Editing an antibody against a PemK/MazF family toxin

An aspartate on a helix of the target sits against the starting antibody's second heavy-chain loop, within a site that mixes charged side chains, leucines and prolines. The target is a PemK/MazF family toxin from a type II toxin-antitoxin system of Micrococcales. Every structure and change in binding here is a computer prediction, not a measurement.

Target sequence: MRAVPNNVAENGDVYRVHRDATLDGDDTKTSRPVVCVSMSPHDPVAWKGLPRITTTSMPGDLPSPATPDMPFTRDGHWTLRFLRAVRKDLTGDPALCSFLGTLSEPAKTEALKYYRGRNGTAAG

Starting antibody Fv: VH: EVQLVQSGAEVKKPGESLRISCKGSGYNFTGSFISWVRQMPGKGLEWMGRILPRSSIINYSPSFQGHVTLSADKSISTAYLQWSSLKASDTAIYYCARYEVKSYTVKVSWGQGTLVTVSS VL: DIQMTQSPSSLSASVGDRVTITCRASQSISRLLNWYQQKPGKAPKLLIYAASYLQSGVPSRFSGRLSGTDFTLTISSLQPEDFATYYCQQTNSVTYTFGQGTKVEIK

The predicted pose of the binder on its target:
């Protein structure tokens, strides 16, 4: 089992993220699950993540069914439509971010490909 | 332009209460953390705590937990640092600071500092 | 709580010297470390954020590096305006701990 290092998200990690932990802070929900898809040194202050939406899916969303390995009680989907920039310096504040787990395969690889490969894999 | 303007210097006796202020302008006050930093005469910087006014989320340094209170008044864009009973060891300069994170950058804005002198 | 051990506490140097200041974190803080400069009677000034990124307007003689939990601030050629006290600060945890400071004085 992966130990959660203090405030260090890795690709595939899922956090419940308060809207005030994002650069925008403008989500209509106070918090929602966000999967880390770009923990990269190119952005020294934030990591990028896909928010999980449980409303009606839209074209281009990635299914996220409820599974026993995540604390999700309903099926949902990950979406690029509302990509989040989550502050690295707030990820370790339990009032703002709480670690929910790491996506298992194949879901982890699918989320990363969805983020990075939309232009390169959409034809496949 | 982001500005943080702190209340003026204070001369107090031990046992007295005090609240000092930090008024922010030029940014979204409620969505920004405000930190308080103590600097005792001739000493280094000590992070005391921070407050997020919109959510009233507060984090204290363990050294200051129970000794000071942070608060904010969103309607006048002002953060407060408060003591219920001052000690001579509270003599210091107190800074407020806004830690702004934008895409790819960090900026820190500082107040001018408030000198608090506590003596018999 | 994350402890930041800064060294040295003070140093004496001449204009033109290369100066290196070190902070060690008690646990991993990723790259979430800032460096500040403070001159007497003034508020601190951010020099470097995220361990190695220079703040706008900071001269290129300042640089930051990290290796694991060791972080360094280097001034490649000390100038008269660089005599000041320098602080590191971690921003990885809910408490934004400063190091004790390093006073850089004229030799």
């Amino acid at each position: 089992m992966r130990a959660v290092p203090n405030n260090v998200a890795e690709n595939g990690d899922v956090y419940r993220v308060h809207r005030d932990a994002t650069l925008d802070g403008d989500d209509t929900k106070t918090s929602r699950p966000v999967v880390c898809v770009s923990m990269s040194p190119h952005d020294p202050v934030a990591w990028k993540g896909l928010p999980r939406i449980t409303t009606t899916s839209m074209p281009g969303d990635l299914p996220s069914p409820a599974t026993p390995d995540m604390p999700f009680t309903r099926d949902g989907h990950w979406t690029l439509r509302f990509l989040r920039a989550v502050r690295k310096d707030l990820t370790g504040d339990p009032a703002l971010c709480s670690f929910l787990g790491t996506l298992s395969e194949p879901a982890k690889t699918e989320a990363l490909k969805y983020y990075r490969g939309r232009n390169g894999t959409a034809a496949g | 332009e982001v500005q943080l303007v702190q209340s003026g210097a204070e001369v107090k006796k031990p046992g007295e209460s005090l609240r000092i202020s930090c008024k922010g302008s030029g940014y979204n006050f409620t969505g920004s953390f405000i930190s308080w930093v103590r600097q005792m005469p001739g000493k280094g910087l000590e992070w005391m705590g921070r407050i997020l006014p919109r959510s009233s989320i507060i984090n204290y340094s363990p050294s200051f937990q129970g000794h000071v209170t942070l608060s904010a008044d969103k309607s006048i864009s002002t953060a407060y640092l408060q003591w219920s009973s001052l000690k001579a060891s509270d003599t210091a300069i107190y800074y407020c600071a806004r830690y702004e994170v934008k895409s790819y950058t960090v900026k820190v804005s500082w107040g001018q500092g408030t000198l608090v002198t506590v003596s018999s | 709580d994350i402890q930041m051990t800064q060294s040295p506490s003070s140093l004496s140097a001449s204009v033109g010297d290369r100066v290196t200041i070190t902070c060690r974190a008690s646990q991993s803080i990723s790259r979430l470390l800032n460096w500040y400069q403070q001159k007497p009677g003034k508020a601190p000034k951010l020099l470097i954020y995220a361990a190695s990124y220079l703040q706008s307007g900071v001269p290129s003689r300042f640089s930051g590096r990290l290796s694991g939990t060791d972080f360094t601030l280097t001034i490649s050629s000390l100038q008269p305006e660089d005599f000041a006290t320098y602080y590191c600060q971690q921003t990885n945890s809910v408490t934004y701990t400063f190091g004790q400071g390093t006073k850089v004085e004229i030799k």

Numbering is sequential along each chain. H: and L: mark the antibody's heavy and light chains, and unprefixed residues belong to the target. Each candidate is made from, and compared with, the parent, the best design so far.

1. In CDR-H1, H:Phe33 rests against Leu90. Does H:F33N make a weaker binder? Result: Yes, a far weaker one is predicted, with no reliable placement on the target. A small polar amide is probably a poor substitute for an aromatic ring covering a leucine.

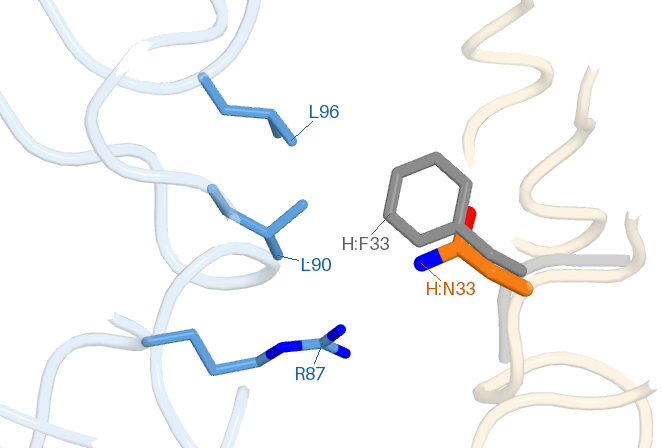
H:F33N overlaid on the parent's pose near Arg87, Leu90 and Leu96, with the old side chain gray, the new one orange and target residues blue. These views use one predicted model apiece and draw its polar contacts as dashes; only those that persist from model to model count as bonds in the text.

2. H:Val101 in CDR-H3 lies against Leu23, Val45 and Arg87. L:Leu32 in CDR-L1 contacts Lys88, and L:Asn92 in CDR-L3 hydrogen-bonds to Asn6 and Asn7. Does H:V101I + L:L32F + L:N92L strengthen the hold? Result: No, predicted binding gets much weaker, and the pose is uncertain. Added bulk may crowd the interface, but no single edit can be blamed.

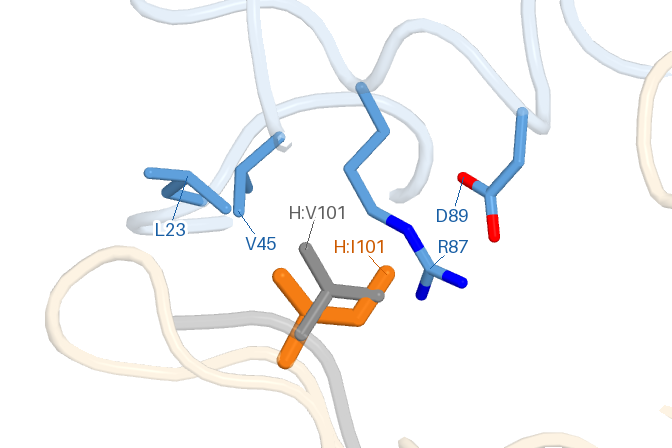
H:V101I beside Leu23, Val45, Arg87 and Asp89.

3. H:Ser55 in CDR-H2 hydrogen-bonds to Asp20, while L:Ser93 in CDR-L3 grazes Asn7. What follows from H:S55N + L:S93V? Result: Modelled binding becomes far weaker, without a dependable pose. Asparagine may not reproduce the short hydroxyl's bond, though the valine could also be responsible.

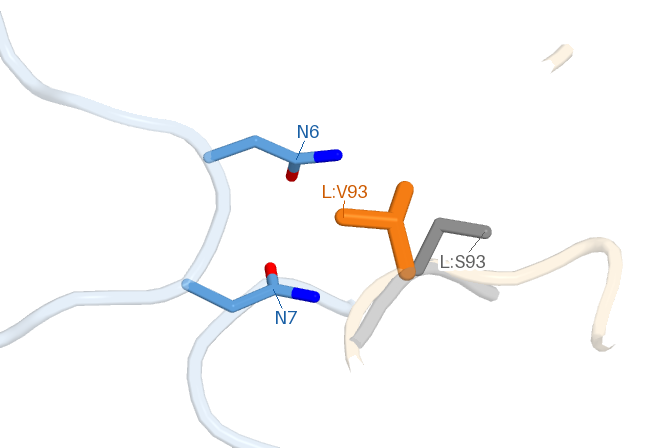
L:S93V overlaid on the parent's pose near Asn6 and Asn7.

4. H:Arg54 in CDR-H2 forms a salt bridge with Asp20. Would H:R54S weaken the binder? Result: Yes, greatly, in the prediction, and no convincing complex forms. Serine has neither reach nor charge, which suggests that this acidic spot favors a long, positive side chain.

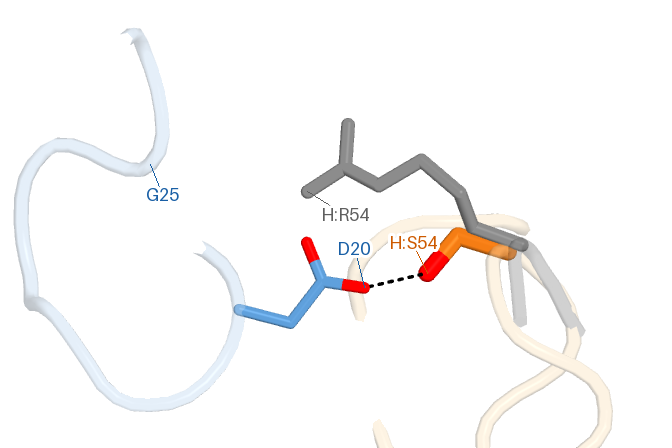
H:R54S with Asp20 and Gly25.

5. Besides the H:Arg54 salt bridge, consider two faint contacts: H:Tyr99 in CDR-H3 with Arg87 and Asp89, and L:Thr91 in CDR-L3 with Asp89. Does H:R54L + H:Y99F + L:T91A tighten the grip? Result: No, expected binding drops sharply, and the placement is unreliable. Losing the positive charge could suffice, as the serine edit suggests.

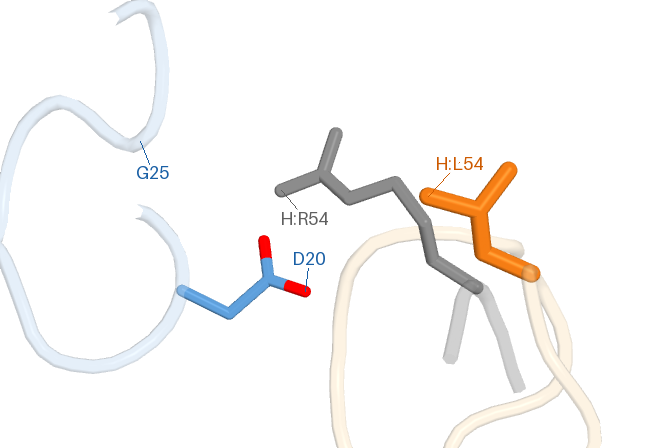
H:R54L overlaid on the parent's pose near Asp20 and Gly25.

6. H:Tyr104 in CDR-H3 covers His42, Asp43 and Pro44. L:Tyr96 in CDR-L3 brushes Arg87, Asp89 and Leu90. What consequence has H:Y104I + L:Y96E? Result: Hardly any; predicted binding is about unchanged. H:Ile104 keeps only Pro44, L:Glu96 finds no lasting partner, and H:Arg54 approaches the like-charged Arg19. Neither ring seems essential in this parent.

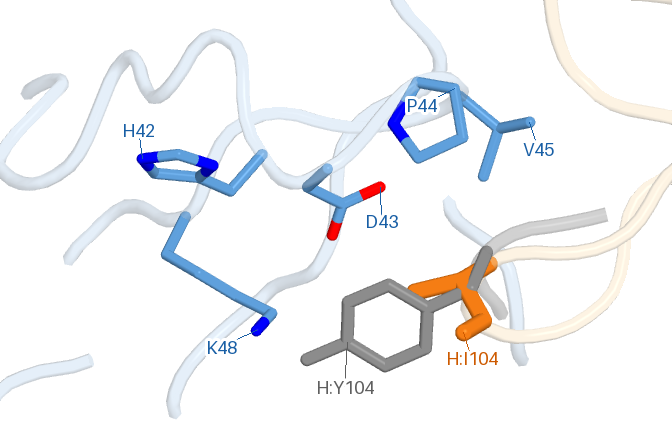
H:Y104I with His42, Asp43, Pro44, Val45 and Lys48.

7. H:Ser55 bonds to Asp20, H:Tyr99 skims Arg87 and Asp89, and the framework residue L:Tyr49 leans on Val45. Is the binder weaker with H:S55E + H:Y99G + L:Y49K? Result: Yes, far weaker as computed, with no trustworthy pose. Glutamate could repel Asp20, and lysine is an unpromising partner for valine, but these effects cannot be separated.

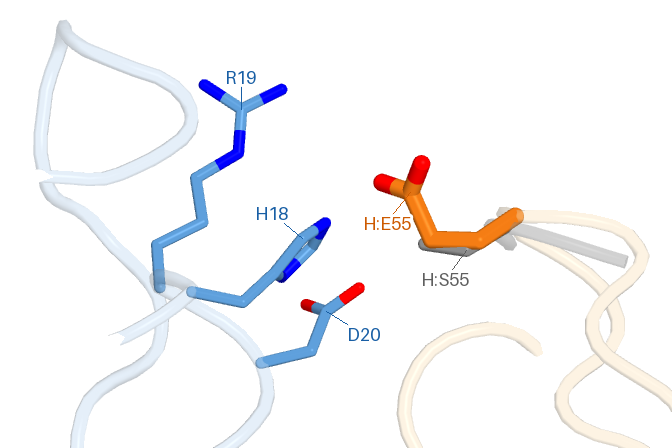
H:S55E overlaid on the parent's pose near His18, Arg19 and Asp20.

8. H:Val101 meets Leu23, Val45 and Arg87, and H:Tyr104 lies along His42 to Pro44. L:Arg31 in CDR-L1 has no consistent partner. Does H:V101I + H:Y104S + L:R31S strengthen binding? Result: No, predicted binding stays roughly where it was. H:Ile101 keeps valine's neighbors, H:Ser104 hydrogen-bonds to Asp43, and L:Ser31 remains unengaged. Isoleucine fits here, so candidate 2 more likely suffered from its light-chain edits.

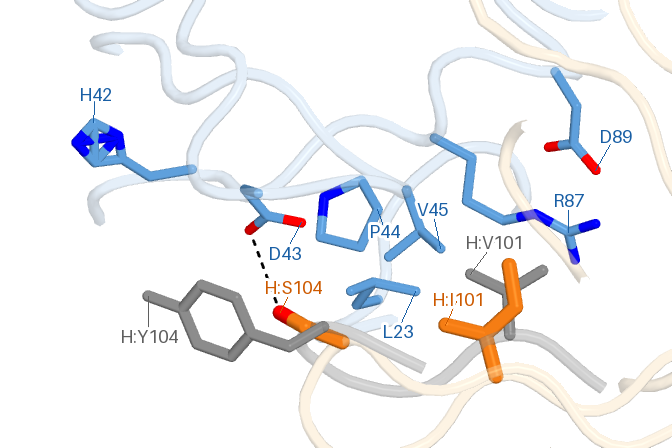
H:V101I + H:Y104S with Leu23, His42, Asp43, Pro44, Val45 and Arg87.

9. H:Phe33 covers Leu90, and L:Ser28 in CDR-L1 just reaches Asn6. What does H:F33I + L:S28K do? Result: Modelled binding becomes much weaker, and the pose is unresolved. Taken with candidate 1, this suggests that Leu90 needs the ring's shape as well as its nonpolar character, although the lysine may contribute.

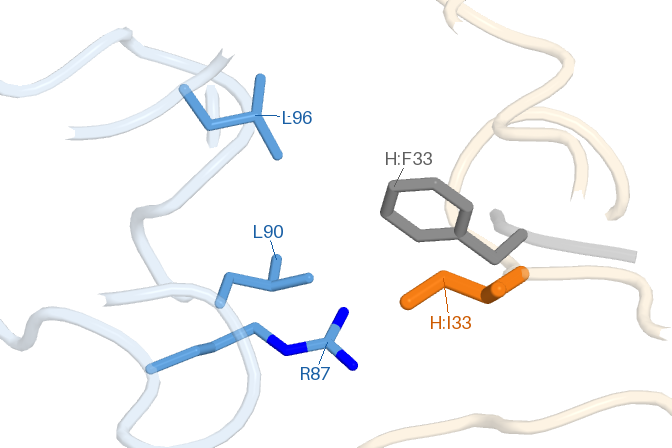
H:F33I with Arg87, Leu90 and Leu96.

10. H:Tyr99 sits lightly against the oppositely charged Arg87 and Asp89. Does H:Y99D alone make a weaker binder? Result: Yes, a weaker one is predicted, with no reliable pose to explain why. An aspartate here could attract Arg87 but also repel Asp89.

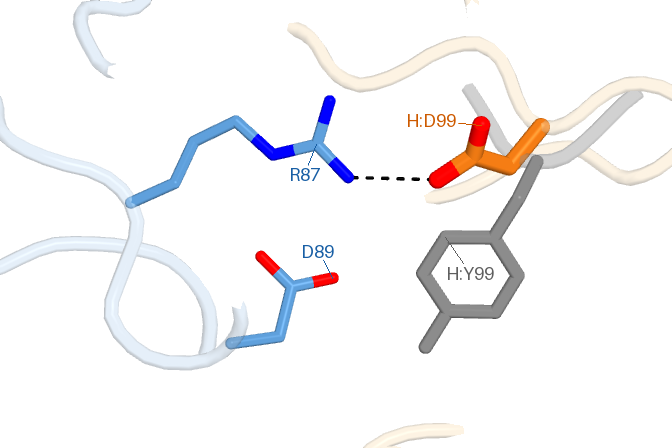
H:Y99D with Arg87 and Asp89.

11. H:Leu52 in CDR-H2 presses on Asp20, H:Tyr99 grazes Arg87 and Asp89, and L:Val94 in CDR-L3 rests on Asp93. Does H:L52I + H:Y99D + L:V94A strengthen the hold? Result: Yes, predicted binding is far stronger, and this becomes the parent. H:Ile52 now contacts Leu96, H:Asp99 forms a salt bridge with Arg87 despite nearby Asp89, and L:Ala94 stays on Asp93. H:Ile57 releases Leu96, and L:Tyr49 releases Val45. Since the aspartate alone was unfavorable, its companions may permit a fit in which the bridge can form, though no edit earns separate credit.

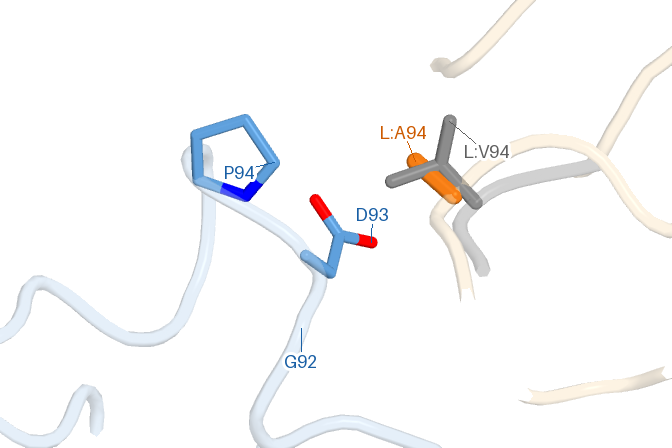
L:V94A with Gly92, Asp93 and Pro94.

12. H:Arg54 still pairs with Asp20. What consequence has H:R54K? Result: Computed binding becomes stronger, and the edit is carried forward. H:Lys54 hydrogen-bonds to the Gly25 backbone in place of the salt bridge, H:Ile57 regains Leu96, and H:Val101 leaves Leu23. Unlike serine or leucine, lysine preserves length and charge, but these contacts do not clearly explain its advantage over arginine.

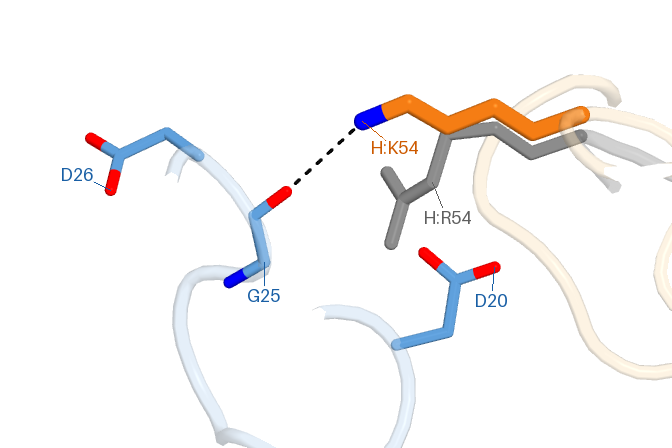
H:R54K with Asp20, Gly25 and Asp26.

13. H:Ser55 bonds to Asp20. L:Thr91 grazes Asp89, whose backbone now accepts a hydrogen bond from L:Tyr96. Would H:S55G + L:T91S + L:Y96W weaken the binder? Result: Yes, it is predicted to be weaker. H:Gly55 only brushes Asp20, L:Ser91 remains marginal, and L:Trp96 has no stable contact. H:Lys54 leaves Gly25 and nears Arg19, while H:Phe33 replaces H:Ile57 on Leu96. A new bond from H:Lys102 to the Thr22 backbone apparently cannot offset losing the serine and tyrosine hydrogen bonds.

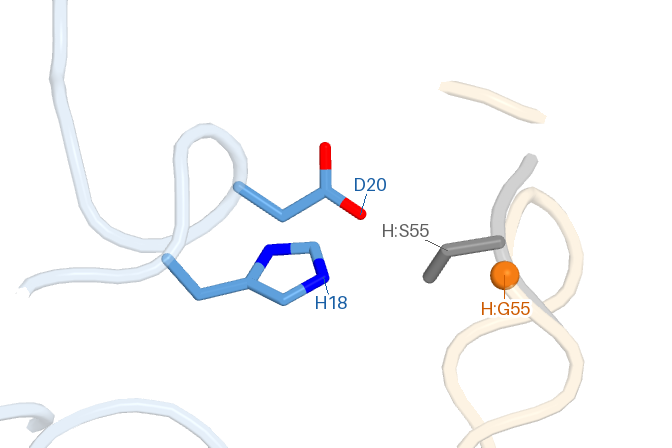
H:S55G with His18 and Asp20.

14. H:Val106 in CDR-H3 skims Val45, and L:Asn92 hydrogen-bonds to Asn7 and the Asn6 backbone. Does H:V106L + L:N92A strengthen binding? Result: Yes, in the prediction, and both edits enter the parent. H:Leu106 lightly touches Val45, Arg87 and Asp89, as L:Ala92 does Asn7, Val8 and Gly92. L:Tyr53 gains a bond to the Pro41 backbone, and L:Tyr96 settles against Asp89. The benefit may come indirectly, from better seating of the light chain.

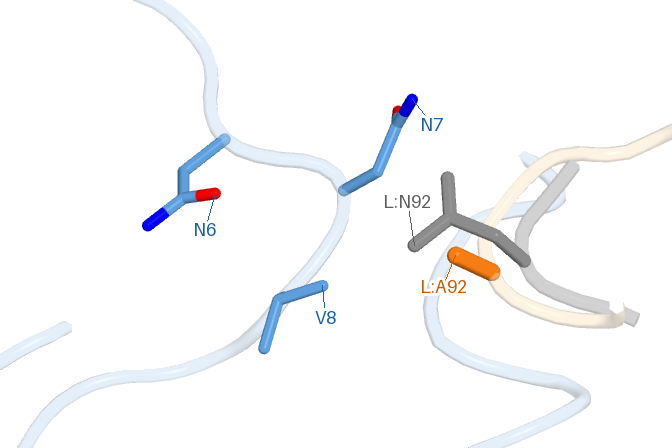
L:N92A with Asn6, Asn7 and Val8.

15. H:Lys102 in CDR-H3 lies against Leu23, and L:Ala92 is just within reach of Asn7, Val8 and Gly92. What follows from H:K102L + L:A92K? Result: Predicted binding becomes weaker. H:Leu102 loses its hold, while L:Lys92 contacts Asn6 and Asn7 and bonds to the Asn6 backbone. H:Val101 and H:Ile52 gain packing, but H:Arg50 leaves Leu90, and H:Lys54 loses the salt bridge it makes with Asp20 in this parent. Those distant losses suggest an unfavorable shift of the whole interface.

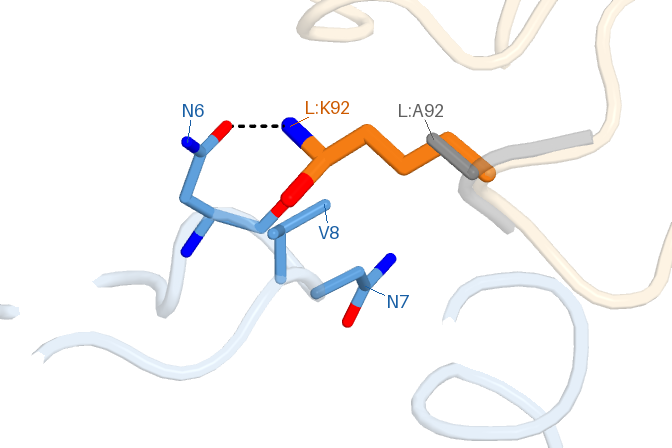
L:A92K with Asn6, Asn7 and Val8.

The best design overall is candidate 14, carrying H:L52I + H:R54K + H:Y99D + H:V106L + L:N92A + L:V94A. It is predicted to bind far better than the start, with a confidently modelled interface.

Final antibody Fv: VH: EVQLVQSGAEVKKPGESLRISCKGSGYNFTGSFISWVRQMPGKGLEWMGRIIPKSSIINYSPSFQGHVTLSADKSISTAYLQWSSLKASDTAIYYCARDEVKSYTLKVSWGQGTLVTVSS VL: DIQMTQSPSSLSASVGDRVTITCRASQSISRLLNWYQQKPGKAPKLLIYAASYLQSGVPSRFSGRLSGTDFTLTISSLQPEDFATYYCQQTASATYTFGQGTKVEIK

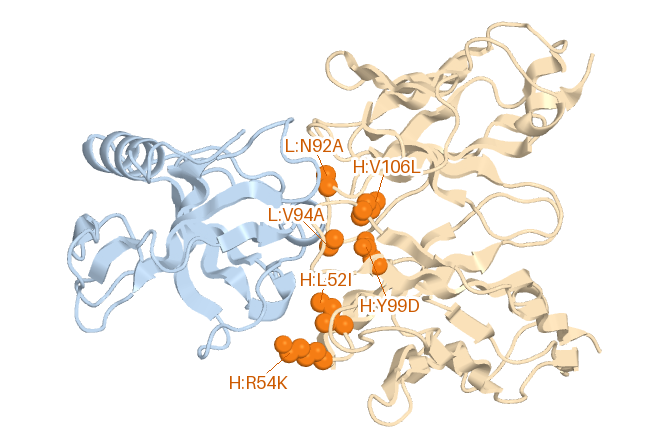
The final complex, with the target pale blue, the binder pale orange and side chains that differ from the start as orange spheres.

What does this target want? Around Asp20, the predictions favor a long positive side chain at H:54, preferably lysine, and a serine hydroxyl at H:55. Around Leu90, Asp93 and Leu96, they favor the ring of H:Phe33, the charge of H:Arg50, and isoleucines at H:52 and H:57. Arg87 takes backbone hydrogen bonds from H:Glu100 and H:Val101, plus a salt bridge from H:Asp99, which is favored only alongside H:L52I + L:V94A. In the light chain, the preferred design has alanines at L:92 and L:94, with tyrosines at L:49 and L:53 against Pro44 and at L:96 against Asp89. H:104 appears tolerant, at least in the starting design.

The predictions argue against removing the ring at H:33 or the charge at H:54. Less certainly, since these edits came in groups, they also discourage replacing H:Ser55 or putting leucine or lysine at L:92.